Designing a minibinder for a Pseudomonas conjugal transfer protein

The target is a conjugal transfer protein from the Pseudomonas syringae group, or possibly one domain of it.

Target sequence: MASATLMQLYTEYNDRLKAQGIKLITFSCPNCNESVETRPAPKGDTWDTLSDCPHCNSMFMKITKGKKAFGLIPDGQSKASARSLTR

Starting minibinder, 92 residues: SLKETARELADLLEEVLDRYRNKGKGMSFEDMIRIMRLINKLEYIILDEKYLKKIERYGHELMRAFRKKKPKSIIIRIIEELLRFVKEIIND

Structure prediction before any mutation:
Amino acid sequence: MASATLMQLYTEYNDRLKAQGIKLITFSCPNCNESVETRPAPKGDTWDTLSDCPHCNSMFMKITKGKKAFGLIPDGQSKASARSLTR
Amino acid sequence: SLKETARELADLLEEVLDRYRNKGKGMSFEDMIRIMRLINKLEYIILDEKYLKKIERYGHELMRAFRKKKPKSIIIRIIEELLRFVKEIIND
């Protein structure tokens, strides 16, 4: 039996959400710029979490507020430390 | 598989708890990345809606507590609760 890839898991998960009538929103991966679908946040909430890109496997901070989402590379643009945060 | 991924997460959470309790070191951002990769994978795999909502809530609560730099006692409690839940998945 072949192992499922991240893209396969992502696709199957999103297909199940769409079958339930959930309208996904899109944003661009901050590393590779490919389109990523995600579920909206509950009304009145902001959800921030670390997420995987199914295209390039990078980790990024995903911020979802209502029907808007975007990704940020978590390595601080305003921080002095140059430590690697991805691997 | 679901149980293999849950077991990997349980092992990682126990490692992190041990570091908090025995070495006085908090959870690093690298630890948070490792935990969230496994939580995200579980979110894709879990079919039971109650389990899915719980793992999503724990991921959100842990990330929020880490980002807001909550006291270690609060972060430890969340990790302990998450570990109990992950063990429930393993034993189901």

The site on the target combines a helix bearing Leu6, Leu9, Tyr10, Tyr13 and Arg16 with strands bearing Trp47, Asp48, Leu50, Asp52 and Met59, while loops add Arg39 and Pro74. The binder meets it mainly with its second and third helices.

Every structure here is a model, and every effect on binding comes from a calculation rather than an experiment. Each round mutates the parent, meaning the best binder so far.

Q: Is the Phe29Met variant predicted to be affinity-enhancing, affinity-reducing or neutral?

A: Neutral. In the binder's second helix, Phe29 rests against the target's Leu50 and Pro74, whereas methionine only grazes Leu50. The ring's contacts seem dispensable, but with nothing gained the parent stays.

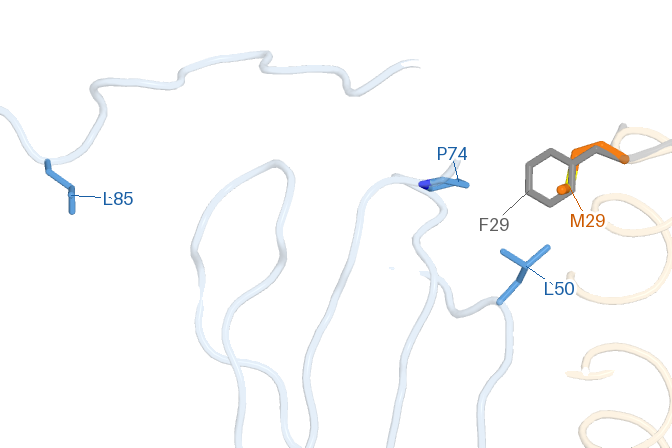
Phe29Met, with the old side chain in gray, the new one in orange, and the target's Leu50, Pro74 and Leu85 in blue. Only one of the repeated predictions is pictured each time, with dashes for its possible hydrogen bonds; a bond that most other predictions lack is treated as absent in the text.

Q: Does Tyr44Leu enhance predicted binding to the target?

A: No, it is about unaltered. The binder's Tyr44, in the second helix, lies against the target's Leu6, Leu9, Tyr10 and Tyr13, and its backbone hydrogen-bonds to Arg16. Leucine keeps all of these except Leu6, suggesting that another sizeable hydrophobic side chain can serve. The parent keeps tyrosine.

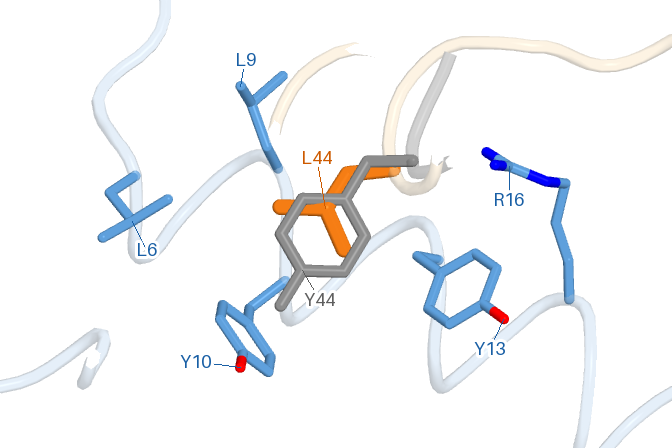
Tyr44Leu among the target's Leu6, Leu9, Tyr10, Tyr13 and Arg16.

Q: Can a variant with Arg37Glu, Leu52Ile and Glu56Asp out-bind the parent in the model?

A: No, it falls far short. In the parent, Arg37 forms a salt bridge with the target's Asp52, Leu52 brushes the target's Tyr13, and Glu56 bonds to the target's Tyr13 and Arg39. The variant cannot be placed reliably, so its contacts are unknown and no single mutation can be blamed.

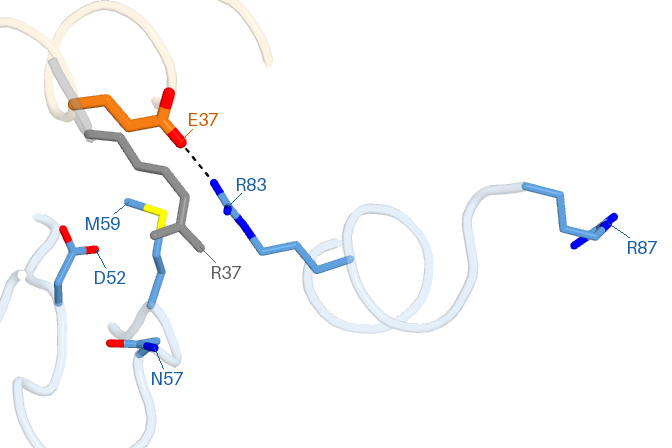
Arg37Glu near the target's Asp52, Asn57 and Met59.

Q: Plainly, does Ile45Leu help or harm computed binding?

A: Neither, really. Both isomers make only glancing contact from the binder's second helix to the target's Leu9, so reshaping the side chain probably has little to act on. The parent stands.

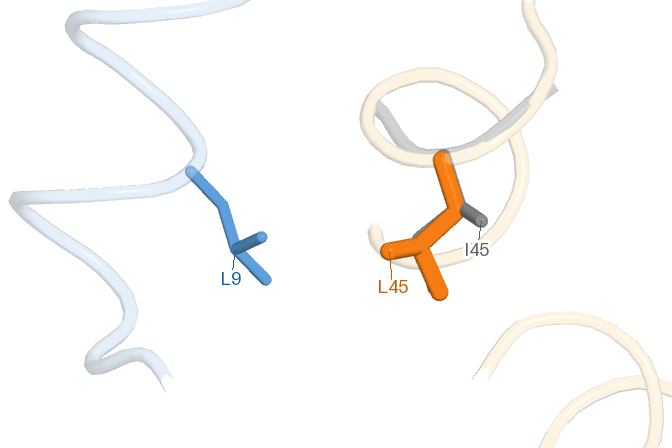
Ile45Leu beside the target's Leu9.

Q: Could you let me know whether Tyr44Pro is expected to hurt the interaction?

A: Yes, it likely hurts it. No dependable bound arrangement emerges to compare with tyrosine's fit on the target's helix. Proline offers less hydrophobic surface and lacks the backbone amide hydrogen that helices use, and either could contribute.

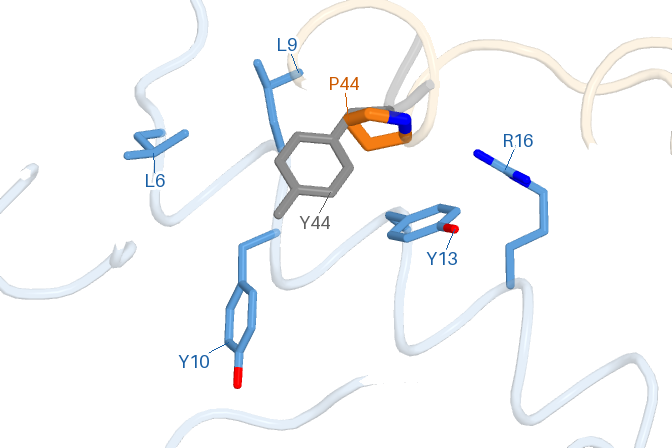
Tyr44Pro with the target's Leu6, Leu9, Tyr10, Tyr13 and Arg16.

Q: How would you classify the predicted effect of Tyr51Lys on affinity?

A: Neutral. Neither residue at this position in the binder's third helix keeps a lasting contact with the target, which probably explains why trading a ring for a charge matters so little. It is not carried forward.

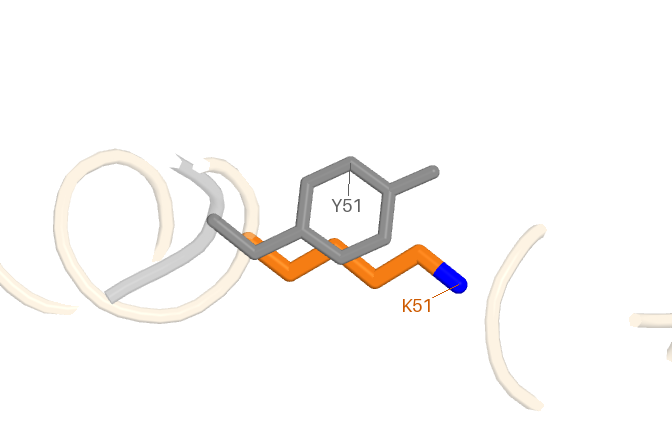
Tyr51Lys, with no target residue close enough to draw.

Q: Does Asn40Leu enhance modelled binding?

A: No, it reduces it. From the second helix, the binder's Asn40 hydrogen-bonds to the backbone of the target's Leu50. Leucine touches the target's Leu50, Ser51 and Asp52, but its side chain cannot make that bond. Elsewhere the binder's Phe29 and Arg67 lose packing, although its His60 gains a hydrogen bond. Extra surface contact appears to be a poor substitute for a well-placed amide.

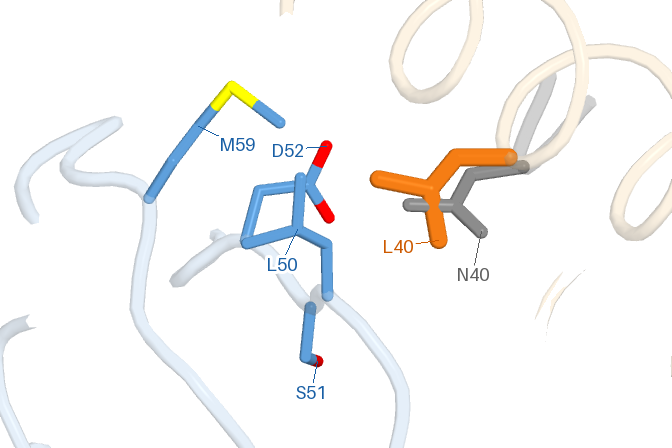
Asn40Leu beside the target's Leu50, Ser51, Asp52 and Met59.

Q: Is Tyr44Asp predicted to out-bind the parent?

A: No, it falls far short. The model finds no trustworthy placement for it. A plausible reason is that a short, charged side chain, costly to remove from water, now faces the target leucines and tyrosines that the binder's ring covers in the parent.

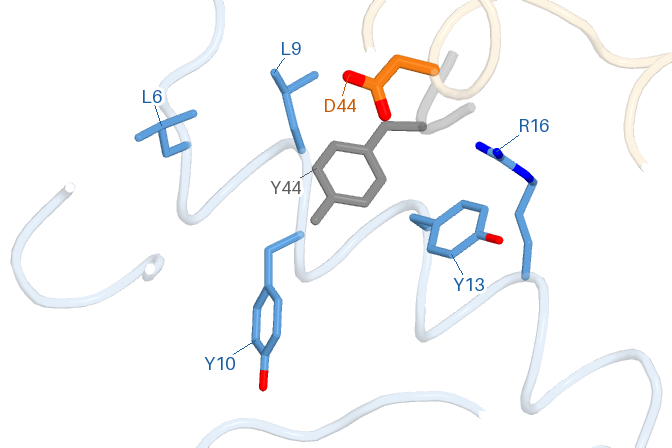
Tyr44Asp with the target's Leu6, Leu9, Tyr10, Tyr13 and Arg16.

Q: Tell me plainly, does Arg37Glu alone help or harm predicted binding?

A: It harms it. Glutamate still reaches the target's Met59 from the binder's second helix, but the salt bridge to the target's Asp52 is gone. New packing by the binder's Leu52 and Arg57 apparently does not compensate.

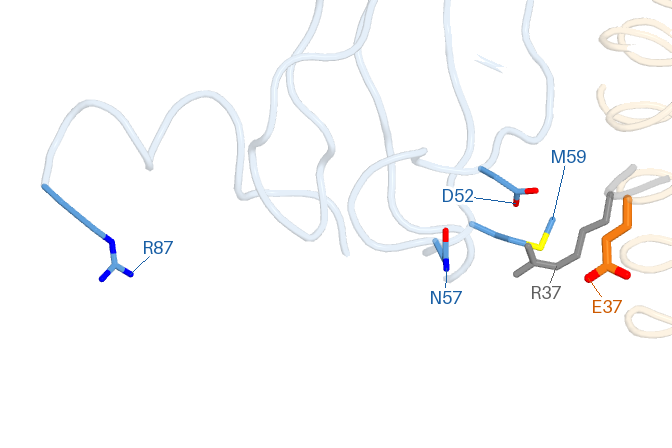
Arg37Glu with the target's Asp52, Asn57, Met59 and Arg87.

Q: Would you mind saying whether Arg37Asp is likely to hurt the interaction?

A: Yes, it is predicted to hurt. The binder gives up arginine's salt bridge and its contact with the target's Met59, and now holds a negative charge near the target's Asp52, where repulsion is expected.

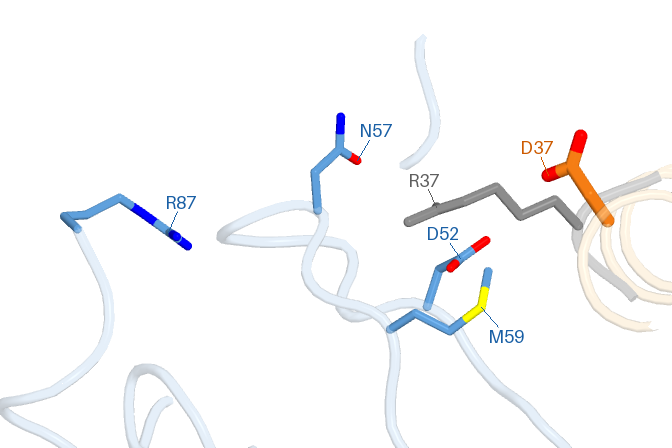
Arg37Asp near the target's Asp52, Asn57 and Met59.

Q: In the calculation, is Arg37Met affinity-enhancing, affinity-reducing or neutral?

A: Affinity-reducing. Methionine preserves contact with the target's Met59 but cannot pair with its Asp52, and the binder's Asn40 loses its hydrogen bond. Since an uncharged replacement suffers along with both acids, the missing positive charge is the likely common cause. Arginine stays.

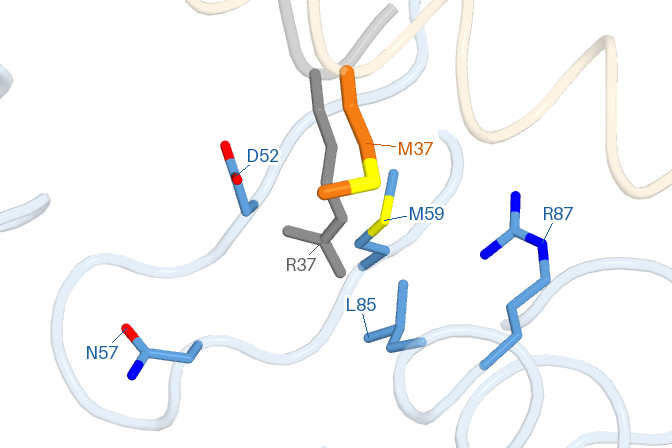
Arg37Met alongside the target's Asp52, Asn57 and Met59.

Q: Does His60Leu enhance binding in the model?

A: Yes, greatly, and this variant becomes the parent. Both side chains sit against the target's Trp47 from the binder's third helix. No new contact appears, and the binder's Glu56 even loses its hydrogen bond to the target's Tyr13, so the contacts alone do not explain the gain. Nonpolar leucine may simply suit the tryptophan ring better than polar histidine does.

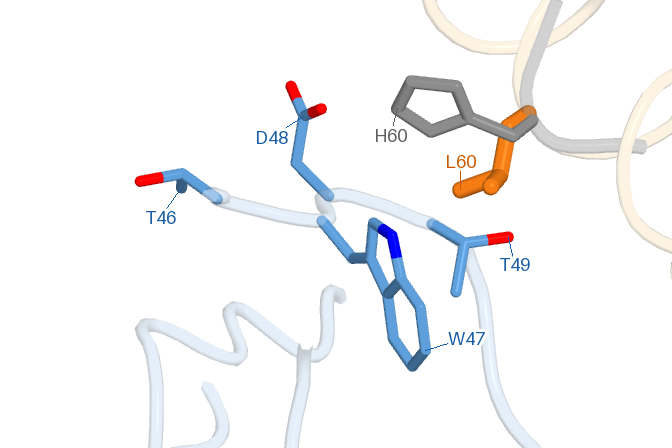
His60Leu beside the target's Thr46, Trp47, Asp48 and Thr49.

Q: Can Glu43Asp, Tyr44Phe and Leu60Phe together beat the new parent's predicted binding?

A: No, they fall far short. In the parent, Glu43 skims the target's Tyr13, Tyr44 covers the target's helix, and Leu60 meets the target's Trp47. The variant has no reliable bound structure. Phenylalanine might crowd the tryptophan, but this round cannot separate the three mutations.

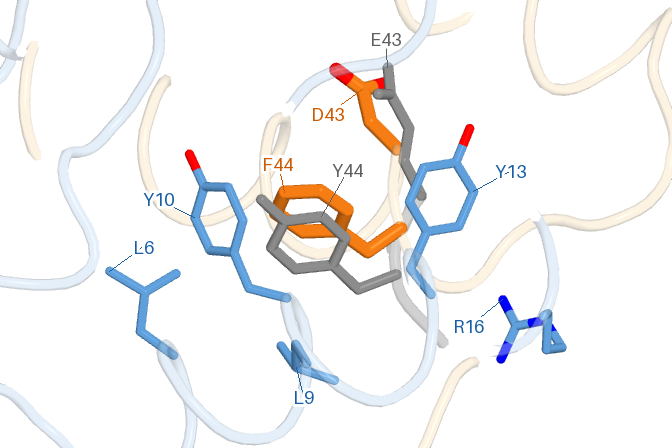
Tyr44Phe and Glu43Asp with the target's Leu6, Leu9, Tyr10, Tyr13 and Arg16.

Q: In plain terms, does Phe66Tyr help or harm modelled binding?

A: Neither, really. With or without the hydroxyl, this ring in the binder's third helix makes no persistent contact with the target. The parent is unchanged.

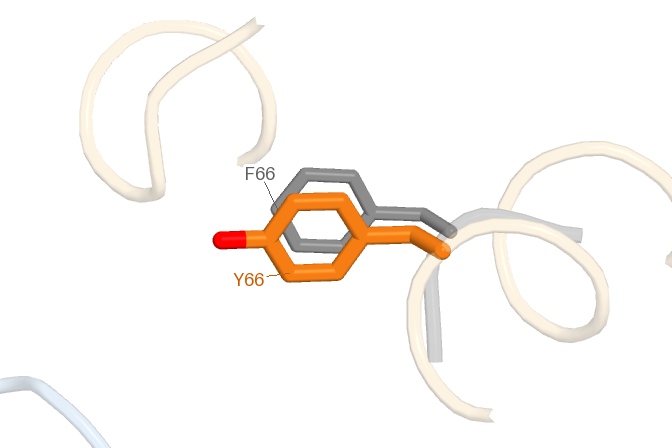
Phe66Tyr, with no target residue near enough to show.

Q: Could you tell me whether Glu56Ile is likely to hurt the interaction?

A: No, it is predicted to help, and it joins His60Leu in the parent. This third-helix position trades a salt bridge with the target's Arg39 for packing against both Arg39 and Trp47, plausibly extending the nonpolar patch formed by the binder's Leu60. The binder's Glu43 and Glu49 also gain hydrogen bonds to the target's Tyr13 and Gln20, respectively, while the binder's Phe29 loses its packing.

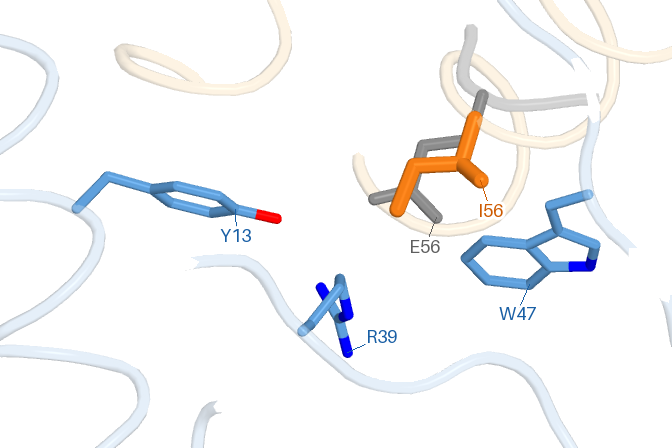
Glu56Ile among the target's Tyr13, Arg39 and Trp47.

Q: How does the combination of Glu49Asp, Ile56Thr and Leu60Ala classify for predicted affinity?

A: Strongly affinity-reducing. The binder's residue 49 swaps a hydrogen bond to the target's Gln20 for a salt bridge to its Arg39. Threonine and alanine both still touch the target's Trp47, but offer less hydrophobic bulk, and the binder's Lys41 and Glu43 lose contacts with the target's helix. Thinner cover on the tryptophan is a reasonable explanation, though no mutation is isolated.

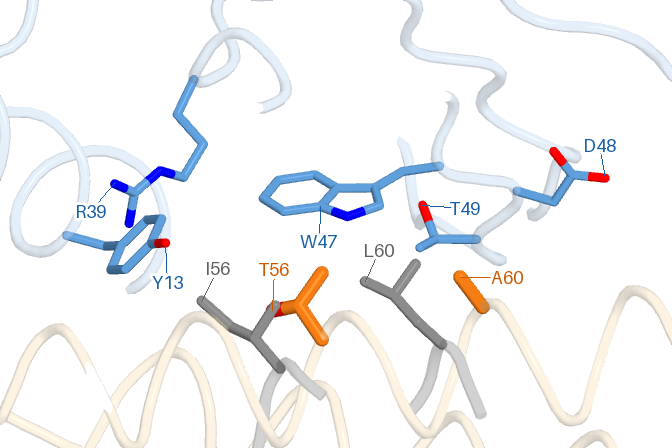
Leu60Ala and Ile56Thr near the target's Tyr13, Arg39, Trp47 and Asp48.

Q: Do Ile33Phe, Arg57Met and Leu60Met together enhance computed binding?

A: No, they reduce it. The binder's residue 33 keeps the target's Met59 and adds its Gln77. Binder residue 57 loses faint contacts with the target's Asp45 and Trp47, while binder residue 60 stays on that tryptophan. These modest shifts do not reveal which mutation is responsible.

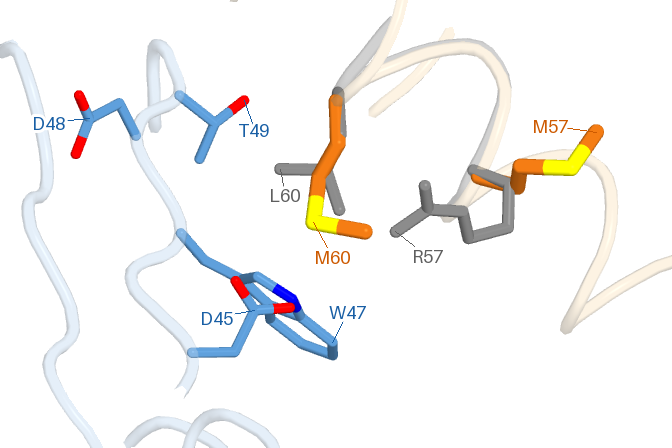
Leu60Met and Arg57Met beside the target's Asp45, Trp47, Asp48 and Thr49.

Q: Can a variant carrying Ile33Lys, Ile45Gln and Leu47His out-bind the parent in the model?

A: Yes, it can, and it becomes the parent. The binder's Lys33 lies against the target's Met59 as isoleucine does, probably using its hydrocarbon stem. The binder's Gln45 eases off the target's Leu9, only grazing it and Arg16. In the loop after the second helix, the binder's His47 keeps leucine's contact with the target's Arg16 and adds a hydrogen bond. That bond may contribute, as may added packing by the binder's Phe29 and Arg37, but the gain belongs to the three mutations as a group.

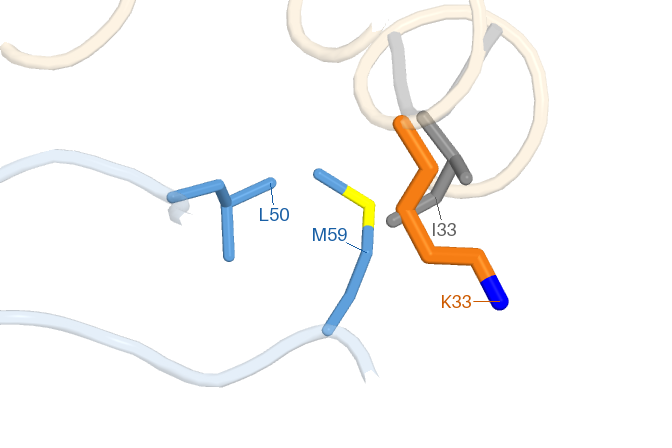
Ile33Lys with the target's Leu50 and Met59.

Q: Put plainly, do Met36Lys, Glu49Arg and Leu52Ile help or harm predicted binding?

A: Neither, really, so the parent stays. The binder's Lys36 retains contact with the target's Leu50 and adds a hydrogen bond to its Thr49. The binder's Arg49 engages the target's Gln20 more fully, while the binder's Ile52 draws back from the target's Tyr13. Gains and losses may cancel, or each may be small.

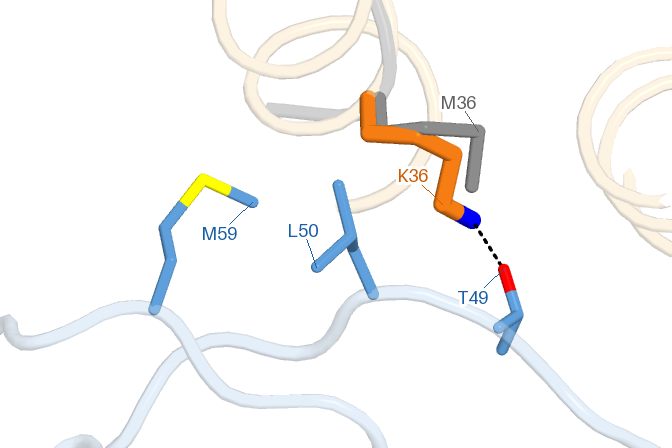
Met36Lys near the target's Thr49, Leu50 and Met59.

The best design overall carries Ile33Lys, Ile45Gln, Leu47His, Glu56Ile and His60Leu. It is predicted to bind far better than the starting design, and its interface is modelled with confidence.

Final sequence: SLKETARELADLLEEVLDRYRNKGKGMSFEDMKRIMRLINKLEYQIHDEKYLKKIIRYGLELMRAFRKKKPKSIIIRIIEELLRFVKEIIND

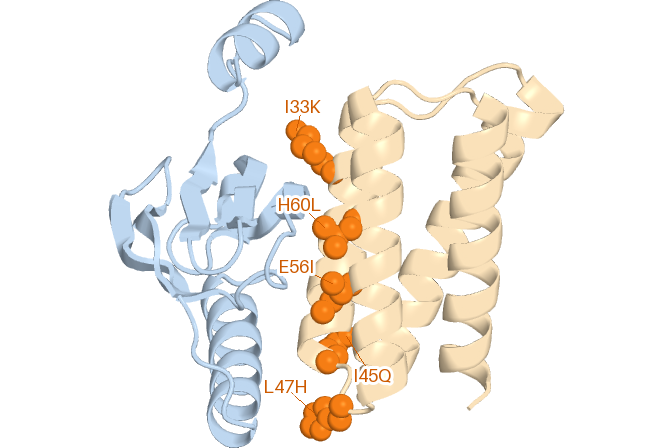
The whole final complex, with the target in pale blue, the binder in pale orange, and side chains that differ from the start as orange spheres.

The predictions favor a binder that covers the target's Trp47 with medium-sized aliphatic side chains. Leucine at binder position 60 gives the largest single gain, and isoleucine at 56 improves on a glutamate despite giving up a salt bridge. Variants with alanine, methionine or phenylalanine at 60 all fare worse, though each carries other mutations too.

Against the target's helix, they favor a substantial hydrophobic residue at binder position 44, either tyrosine or leucine. Along the strands, they favor two polar anchors: the binder's Arg37 for the target's Asp52, and the binder's Asn40 for the backbone of the target's Leu50. The binder's Lys33, Gln45 and His47 are favored as a set, while its positions 29, 51 and 66 tolerate the replacements tried.

On this computed evidence, the choices to avoid in the binder are proline or aspartate at 44, an acid or methionine at 37, and leucine at 40. Matching each side chain's chemistry to the patch it faces appears to matter more than adding contacts.